Q: The target is a Nucleotidyl transferase AbiEii/AbiGii toxin family protein from Gammaproteobacteria, possibly one domain of it. Its sequence: MDKDSPYYKQVSLLIRMLPVVATETVFALKGGTAINLFVRDFPRLSVDIDLAYLPLEPRDEALINVRAALQRITDRINTQPDIRAAFQDNKADELRIVVSSPVATIKIEVSPVARGTLHSAEIMPVQESVEDEFGYAEIQVVSLPDLYGGKLCAAMDRQHPRDLFDVRMLLGSEGISREILVGFLTYTLSHPRPINEVMSPNWQPLNEKFQAEFDGMTFEKVECEDWVSGLNG
The binder is a 78-residue minibinder. Its starting sequence: MRFEFVGGVYRLVLIRNDADDDDDDDDDDNPTFILVDAPPNTPDVQIVQRMYEEYKDDPEKLEEALLEYFARILSRLL

Modelled complex:
Amino acid sequence: MDKDSPYYKQVSLLIRMLPVVATETVFALKGGTAINLFVRDFPRLSVDIDLAYLPLEPRDEALINVRAALQRITDRINTQPDIRAAFQDNKADELRIVVSSPVATIKIEVSPVARGTLHSAEIMPVQESVEDEFGYAEIQVVSLPDLYGGKLCAAMDRQHPRDLFDVRMLLGSEGISREILVGFLTYTLSHPRPINEVMSPNWQPLNEKFQAEFDGMTFEKVECEDWVSGLNG
Amino acid sequence: MRFEFVGGVYRLVLIRNDADDDDDDDDDDNPTFILVDAPPNTPDVQIVQRMYEEYKDDPEKLEEALLEYFARILSRLL
């Protein structure tokens, strides 16, 4: 792995931040980082921390408590030398901490539109390959149906190369179970854009998205044609 | 799986994996469920509401209809 790459430096910062995030047990990790650093054996880099809010609270109460928890995380990060955290709460449905070091920036994000999870979250350690390269971390991680239900919704909505990569890995392993389909149903209901009207992805012009979003994120060079070919299969 | 609409919020009540151990249903103080703030009048929410009204007296058929609908949507990605 190229230790001088911006993505390597971001993952290193991310692993360092996970213990601080874990101090707030109201959160569980989801998204690409949960999939690629915890569930799968590190098939790609992932550089953001996406969180589910576990307490079943009405929206206004949940927002107050999420903001308080993110502020505590922000304050804890800011006690460390050479790291700066800035809490951004400009969007009521998306709350974000931007964490910066001299060499990397990552984000910690929560959306309380959905509160709770379909299945219990469980504490998981990072995969051994991640631990060997970046260090040990453990945190609550949402279940596979919660992970892939949300990922499938995001893939249908925005068709980013990272989402499609993660879906391809799922199709090549467990496939779409009934439980994952229930997850997809659930998280689609929280989505403001009507998923039932999303057109089939346009695979031919994905080169621009590939260059902007994905190139350099995998350990092996993945050509855009190979990635698209796998999704159509 | 059951759907509940409470104050404009969907609540999914999952029957836990002890549904296979069904000779004792005293495990209802540990249900896993989720609160979703569904935007009003989205097509997906309206379709779910129509299926709920059509099949509310048959929860198994409601679940099958919902899963068939969302499986069809997902097939566009796969």
Every structure and every binding outcome here is computed by a model; none is measured.

Q: Quick sanity check on Phe33 to Thr, on the binder's third strand, together with Thr42 to Asn in a loop: predicted gain, loss, or wash?

A: A predicted gain, so both swaps carry forward. Phe33 sits only loosely against the target's Leu56, Gly116 and Thr117, and Thr33 stays just as loose there, also nearing Arg115. Asn42 now rests on the target's Pro194, where Thr42 only grazed Pro192. Phe33 probably made little use of its bulk, so losing it may cost little. The trial can't say which swap helps.

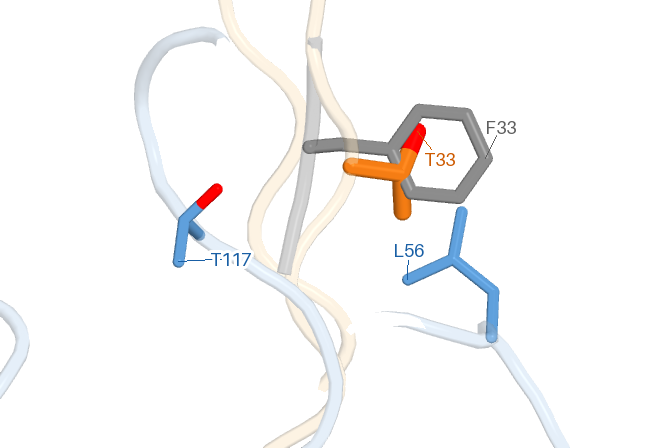
Phe33 to Thr near target residues Leu56 and Thr117, with the old side chain gray, the new one orange and the target's residues blue. Throughout, dashed lines are the polar contacts of just the one model drawn; the text goes by what most predictions agree on, which may be fewer bonds.

Q: Is Ile34 to Asn, with Ile73 to Glu, something I'd regret ordering, binding-wise? Ile34 is on strand 3, Ile73 on the second helix.

A: Probably; predicted binding gets far worse, and the incumbent stays. Ile34 nestles against the target's Ala114, Gly116, Thr117, Thr186 and Tyr187, while Ile73 covers Met156 and Phe184. The model can't place the variant reliably, so its new contacts can't be read. A likely reason is that a polar amide and a negative charge replace greasy side chains in largely greasy surroundings.

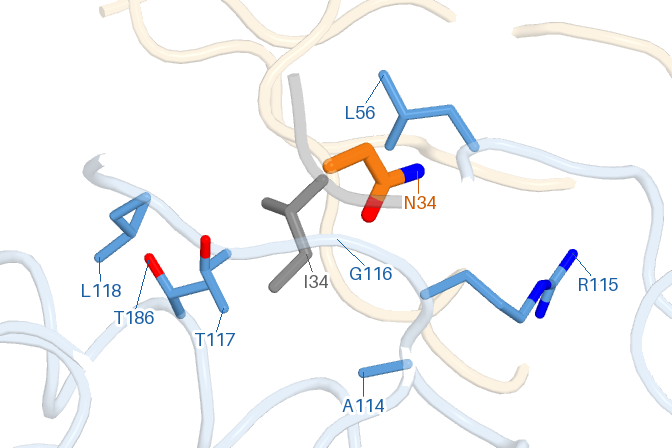
Ile34 to Asn, the variant laid onto the earlier design's pose, with target residues including Thr117, Leu118 and Thr186.

Q: Does the variant with Thr32 to His and Asp37 to Gly bind the target more tightly than the incumbent does, by prediction?

A: No, far less tightly, as modelled, so neither swap is kept. Asp37, on strand 3, forms salt bridges with the target's Arg59 and Arg115, and its backbone hydrogen-bonds with the backbone of Val113. Thr32, in the loop before it, only brushes Thr117 through Ser120. Again the variant has no trustworthy placement. Glycine has no side chain to carry a charge, so losing the pairing with two arginines is a plausible cause, though His32 may share the blame.

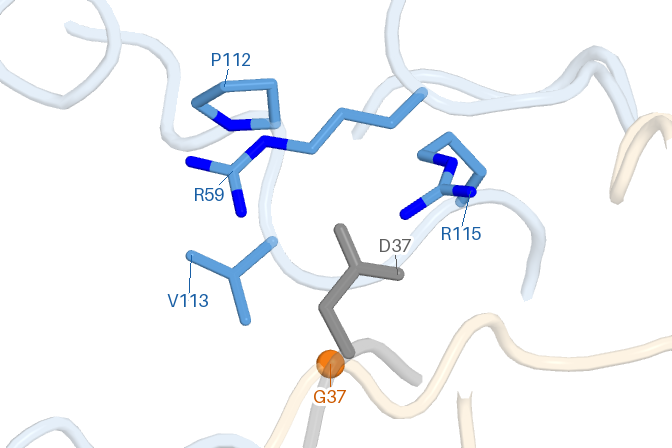
Asp37 to Gly, the variant laid onto the earlier design's pose, near target residues Arg59, Val113 and Arg115.

Q: Quick sanity check on Ala38 to Val, in a loop, plus Tyr69 to Trp, on helix 2: predicted gain, loss, or wash?

A: A large predicted loss; the incumbent stands. Val38 loses Ala38's contact with the target's Leu189. Trp69 does the opposite, settling on Ile195 where Tyr69 only skimmed Asn196. Nearby, Val36 also lets go of Leu189 and Asn42 of Pro194, while Phe70 picks up Leu181. Contacts are both won and lost, and they don't explain so large a drop.

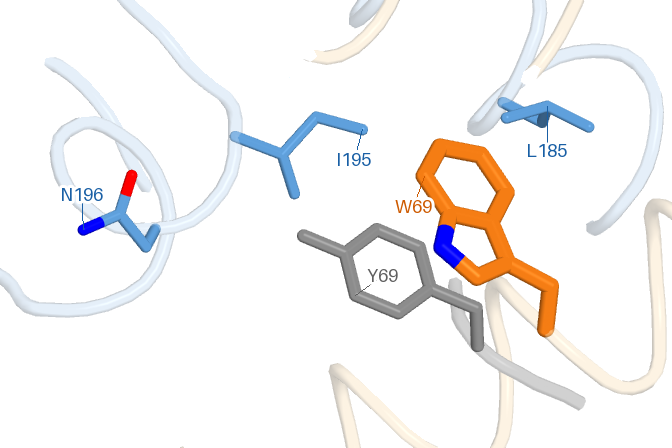
Tyr69 to Trp near target residues Leu185, Ile195 and Asn196.

Q: Is Leu12 to Ile, on strand 2, with Pro39 to Asn, in a loop, something I'd regret ordering, binding-wise?

A: Not by this prediction: binding improves, and both swaps join the incumbent. Leu12 touches the target's Thr186; Ile12 keeps that and adds Leu118. Residue 39 has no steady contact before or after. Elsewhere, Ile34 also reaches Leu118 and Thr33 settles on Leu56, while Leu35 leaves Glu57. Isoleucine is as greasy as leucine and the same size, which probably lets it keep this spot. Asn39's share is unknown.

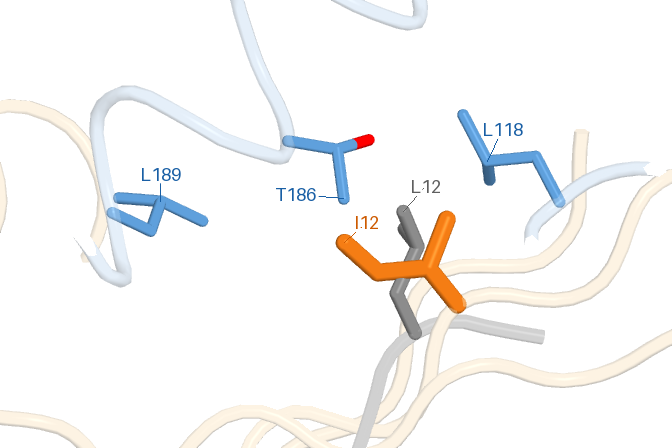
Leu12 to Ile near target residues Leu118, Thr186 and Leu189.

Q: Does the variant with Leu67 to Ala and Ile73 to Arg, both on helix 2, bind more tightly than the incumbent, by prediction?

A: No, the model expects far weaker binding, and the incumbent is unchanged. Leu67 covers the target's Arg178, Leu181 and Val182; Ala67 only grazes the first two, presumably because it is too small to fill the space. Arg73 gives up Phe184 and Asn196 for a hydrogen bond to the backbone of Ile195. Meanwhile Asp44 loses its own hydrogen bond to that backbone. The two swaps' effects can't be separated.

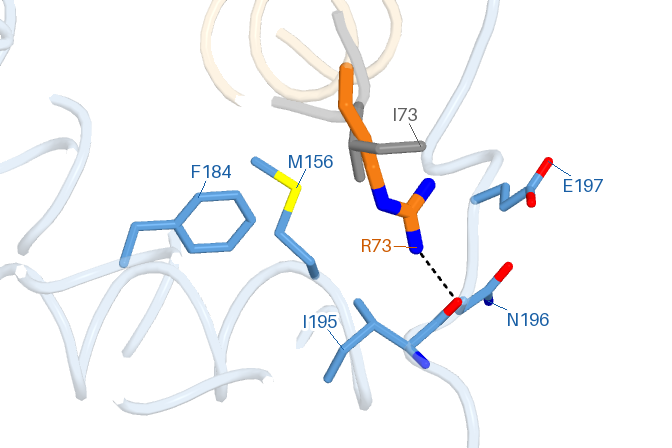
Ile73 to Arg near target residues Met156, Phe184, Ile195 and Asn196.

Q: Quick sanity check on Val48 to Phe, on helix 1, with Glu63 to Asn, on helix 2: predicted gain, loss, or wash?

A: A predicted loss, and a large one; neither swap is kept. Phe48 still rests on the target's Leu189, just as Val48 does. Asn63 touches nothing steadily, whereas Glu63 holds a salt bridge with Arg178. Arg76 also loses its hydrogen bond to the backbone of Asn196. Asparagine is neutral, so the missing charge pair may well matter, but Phe48's bulk could contribute too.

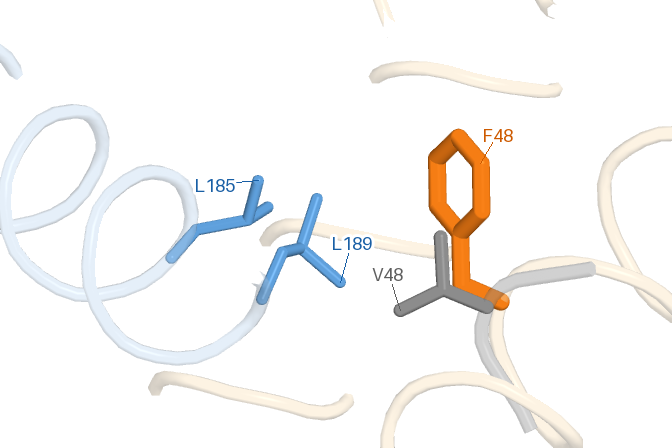
Val48 to Phe near target residues Leu185 and Leu189.

Q: Is Phe3 to Val, on strand 1, with Leu74 to His, on helix 2, something I'd regret ordering, binding-wise?

A: Probably; predicted binding gets far worse, and the incumbent holds. Phe3 lies on the target's Leu189, and Val3 reaches nothing steadily. Leu74 sits among Leu152, Ile176 and Phe184, and His74 loses all three. Both positions give up greasy contact, likely because valine is smaller and histidine more polar. Which loss weighs more is open.

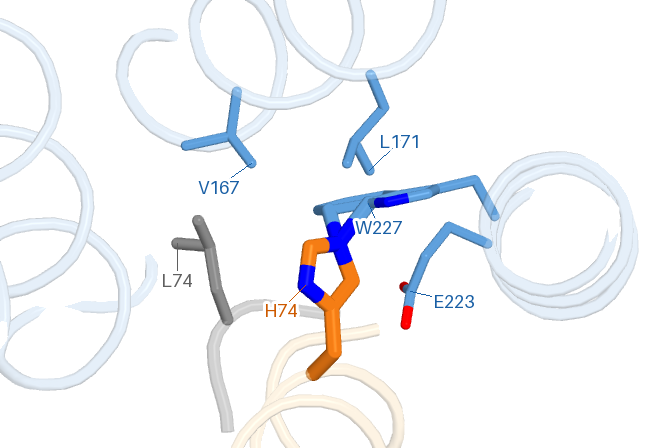
Leu74 to His, the old binder laid onto the new pose, with target residues Val167, Leu171, Glu223 and Trp227.

Q: Does the variant with Asn42 to Asp and Asp44 to His bind more tightly than the incumbent, by prediction? Residue 42 is in a loop, 44 at the start of helix 1.

A: No, less tightly, the model predicts, so the incumbent remains. Asp42 stays on the target's Pro194, as Asn42 does. Asp44 touches Thr188, Pro194, Ile195 and Asn196, and its side chain hydrogen-bonds to the backbone of the last two; His44 keeps only Thr188. Arg76 loses its backbone hydrogen bonds as well. The lost hydrogen bonds at 44 are the likeliest cause, though Asp42 isn't cleared.

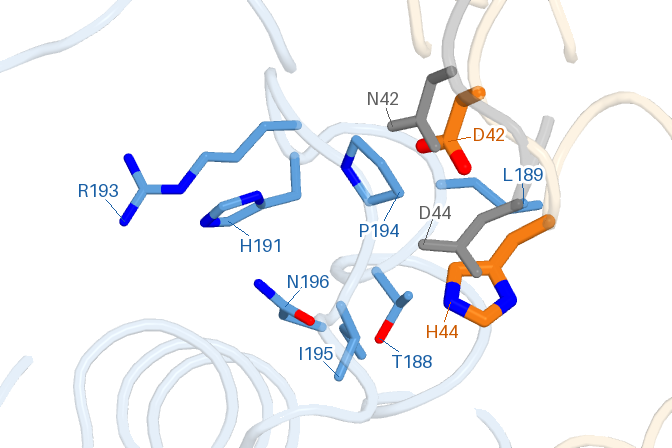
Asn42 to Asp and Asp44 to His near target residues Thr188, Pro194, Ile195 and Asn196.

Q: Quick sanity check on Asp37 to Ser with Leu77 to Met, near the end of helix 2: predicted gain, loss, or wash?

A: A predicted loss; both swaps are dropped. Ser37 keeps the backbone hydrogen bond with the target's Val113 and hydrogen-bonds to Arg115, but Arg59 is let go. Met77 keeps Met156 and adds Met199. Since residue 77 gains contact, the weak point is more likely 37, where neutral serine can't form a salt bridge. That remains an inference, as the swaps come together.

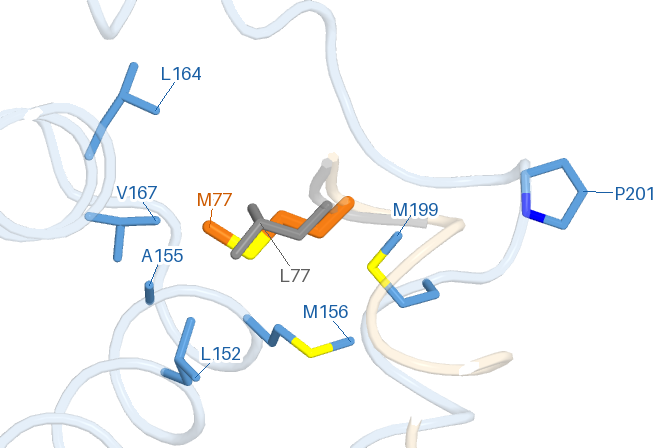
Leu77 to Met near target residues Met156, Met199 and Pro201.

Q: Is Leu35 to Ile, on strand 3, with Glu63 to Ser, on helix 2, something I'd regret ordering, binding-wise?

A: Probably; binding is predicted to get worse, and the incumbent stays. Ile35 reproduces Leu35's contacts with the target's Leu56 and Arg115, including the backbone hydrogen bond with Arg115. Ser63 swaps Glu63's salt bridge with Arg178 for a hydrogen bond. Losing the negative charge opposite an arginine is a reasonable explanation. The binder's Arg11 also drifts close to Arg115, a like charge.

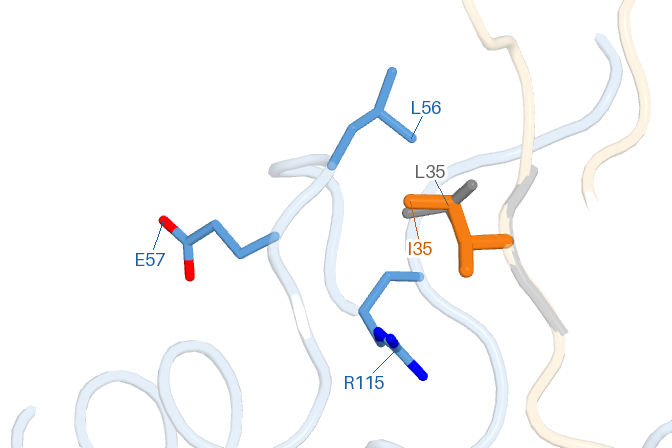
Leu35 to Ile near target residues Leu56, Glu57 and Arg115.

Q: Does the variant with Thr32 to Leu and Phe70 to Thr bind more tightly than the incumbent, by prediction?

A: No, less tightly, as computed; neither swap is carried forward. Leu32 touches the same target residues as Thr32, Leu118 and His119. On helix 2, Phe70 lies across Phe184, Leu185 and Thr188; Thr70 loses Thr188 and picks up Leu181. Threonine is smaller and not aromatic, so it probably covers this greasy patch less well. Thr33's backbone hydrogen bond with Thr117 also disappears, and the trial can't say which swap is responsible.

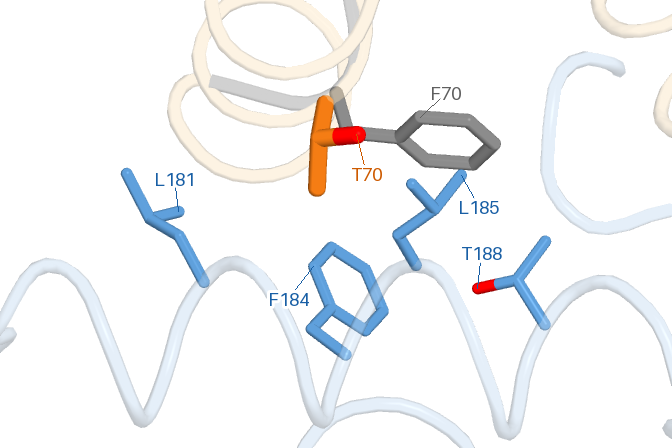
Phe70 to Thr near target residues Leu181, Phe184, Leu185 and Thr188.

Q: Quick sanity check on Ile12 to Met with Val48 to Leu: predicted gain, loss, or wash?

A: A predicted loss, leaving the incumbent in place. Ile12 sits on the target's Leu118 and Thr186; Met12 abandons Leu118 and stays only loosely near Leu185 and Thr186. Leu48 keeps Val48's contact with Leu189. Ile34 loses Leu118 too, and Asp44 loses Pro194. Methionine is greasy enough, so polarity isn't the problem; its longer, unbranched chain may simply fit less well.

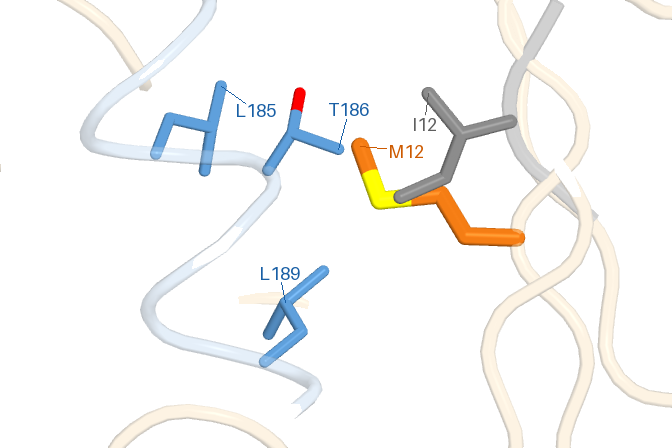
Ile12 to Met, the old binder laid onto the new pose, near target residues Leu185, Thr186 and Leu189.

Q: Is Thr33 to Val with Val36 to Ile, both on strand 3, something I'd regret ordering, binding-wise?

A: Not really; predicted binding is about the same, so the incumbent is retained. Val33 keeps the backbone hydrogen bond with the target's Thr117 but trades Leu56 for Leu118. Ile36 holds Leu189 and Ser190 and adds Ala114 and Thr186, as a larger greasy chain plausibly would. Against that, Leu35 loses its side contact with Arg115 and Ile34 loses Thr186. The extra contacts bring no predicted advantage.

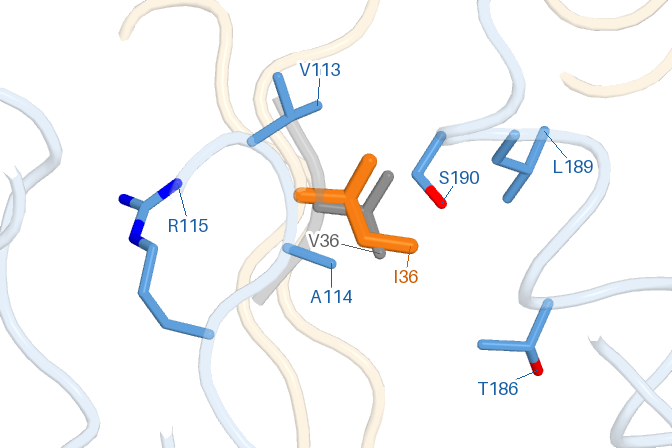
Val36 to Ile near target residues Ala114, Thr186, Leu189 and Ser190.

Q: Does the variant with Leu35 to Asp and Asp37 to Phe bind more tightly than the incumbent, by prediction?

A: No, far less tightly, by the model's estimate, and the incumbent stands. Asp35 still touches the target's Leu56 but loses Arg115, backbone hydrogen bond included. Phe37 touches Arg115 but forms no salt bridge with it or Arg59, and the backbone hydrogen bond with Val113 goes too. The whole pose shifts. Phenylalanine carries no charge to answer the two arginines, and the new Asp35 evidently doesn't make up for it.

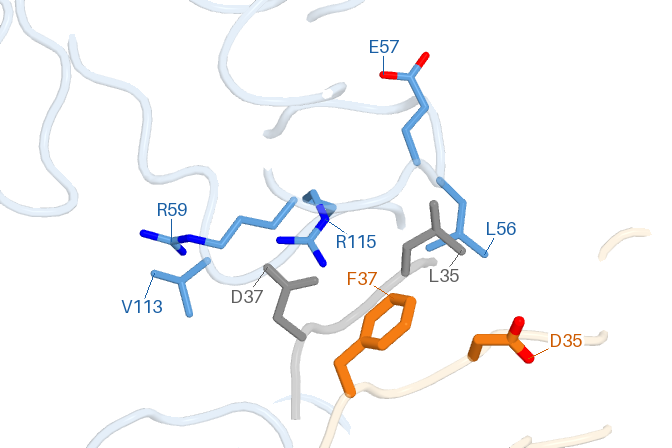
Leu35 to Asp and Asp37 to Phe near target residues Leu56, Arg59, Val113 and Arg115.

Q: Quick sanity check on Ile34 to Arg with Leu35 to Gly: predicted gain, loss, or wash?

A: A predicted loss; the incumbent keeps its place. Ile34 touches the target's Gly116, Thr117, Leu118, Thr186 and Tyr187. Arg34 holds only Leu118 of these, turning to His119 and Ser120, with a hydrogen bond to Ser120. Gly35 loses Leu56, and its backbone now pairs with Thr117 instead of Arg115. The pose shifts. A long charged chain probably suits the isoleucine's spot poorly, but Gly35 also removes a greasy side chain.

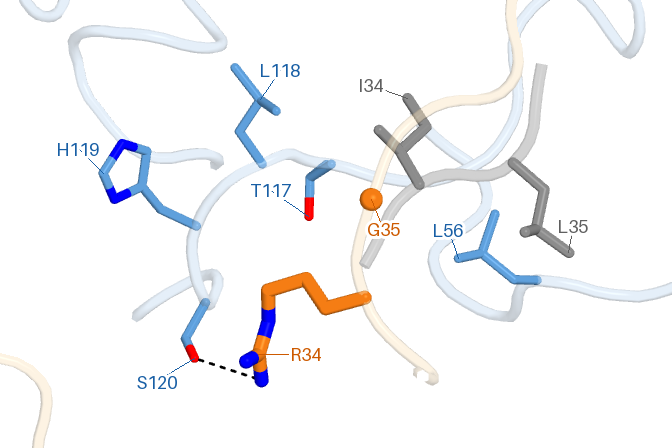
Ile34 to Arg and Leu35 to Gly, the old binder laid onto the new pose, near target residues Leu56, Leu118, His119 and Ser120.

Q: Is Ile34 to Val with Leu77 to Phe something I'd regret ordering, binding-wise?

A: Not on this prediction: binding improves, and both swaps become part of the incumbent. Val34 keeps every contact of Ile34 except the target's Gly116. Leu77 touches only Met156, while Phe77 reaches Ala155, Met156, Gln159, Leu164 and Pro201. The larger aromatic ring probably covers more of this mostly greasy pocket. There are costs: Ile12 loses Thr186, and Arg76 its hydrogen bond to the backbone of Val198. The credit can't be strictly divided.

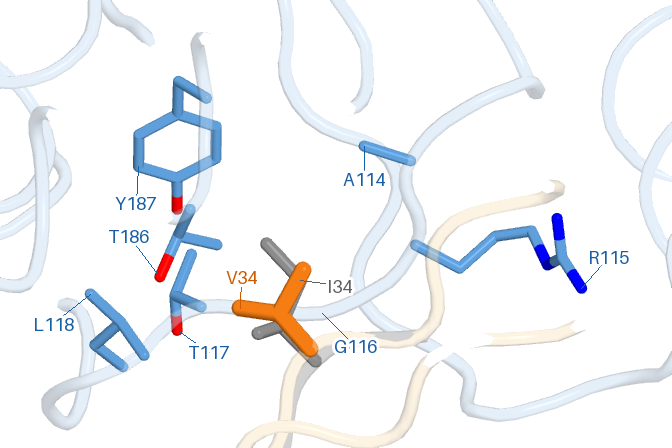
Ile34 to Val near target residues Thr117, Leu118, Thr186 and Tyr187.

Q: Does the variant with Val36 to Ile and Asn41 to Asp bind more tightly than the incumbent, by prediction?

A: No, about as tightly, the model says, so the incumbent doesn't change. Ile36 again keeps the target's Leu189 and Ser190 and gains Ala114 and Thr186. Residue 41, in a loop, has no steady contact either way. The valine probably already covers enough here that extra bulk adds little.

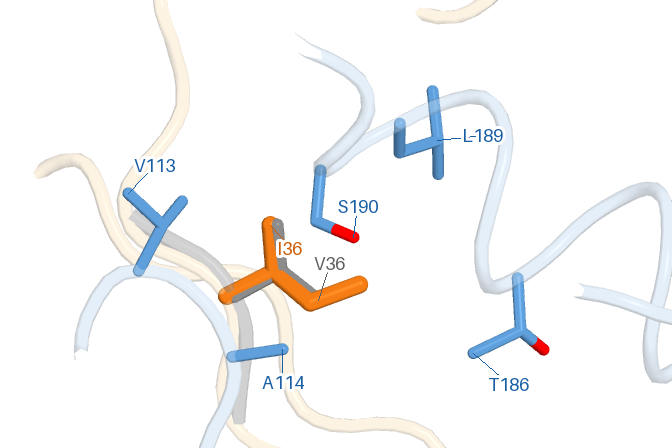
Val36 to Ile near target residues Ala114, Thr186, Leu189 and Ser190.

Q: Which design is best overall, then?

A: The one carrying Ile12, Thr33, Val34, Asn39, Asn42 and Phe77. Its predicted binding is far better than the starting design's. Its sequence: MRFEFVGGVYRIVLIRNDADDDDDDDDDDNPTTVLVDANPNNPDVQIVQRMYEEYKDDPEKLEEALLEYFARILSRFL

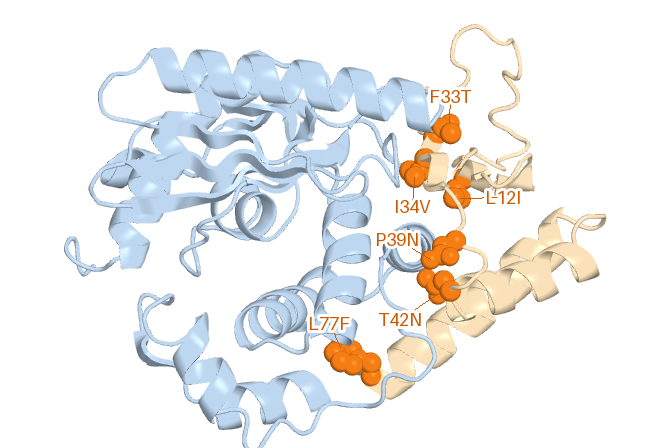
The whole final complex, target pale blue and binder pale orange, with side chains that differ from the start as orange spheres.

Q: What does this target want from a binder?

A: The predictions favor three things. First, negative charge opposite the target's arginines: Asp37 for Arg59 and Arg115, Glu63 for Arg178. Every replacement tried at either position comes out worse, though always alongside another swap. Asp44 also looks worth keeping, for its hydrogen bonds to the backbone of Ile195 and Asn196.

Second, greasy side chains along helix 2. Leu67, Phe70, Ile73 and Leu74 cover a patch that includes Leu181, Phe184 and Leu185, and smaller or more polar replacements there all sit in losing pairs. At 77, a large aromatic looks best: Phe77 arrives with a gain, Met77 with a loss.

Third, compact greasy residues on the strands. Ile or Val suits position 34, where Asn and Arg fare badly; Ile suits 12 better than Met seems to. At 36, Val and Ile are predicted to be equivalent. Leu35 is best left alone, though its partners cloud that lesson. Position 33 tolerates Thr or Val.

What to avoid is polar or charged side chains in the greasy patches, and neutral ones facing the arginines. Because the swaps come in pairs, these are leanings rather than proofs, and a new contact alone doesn't promise tighter predicted binding.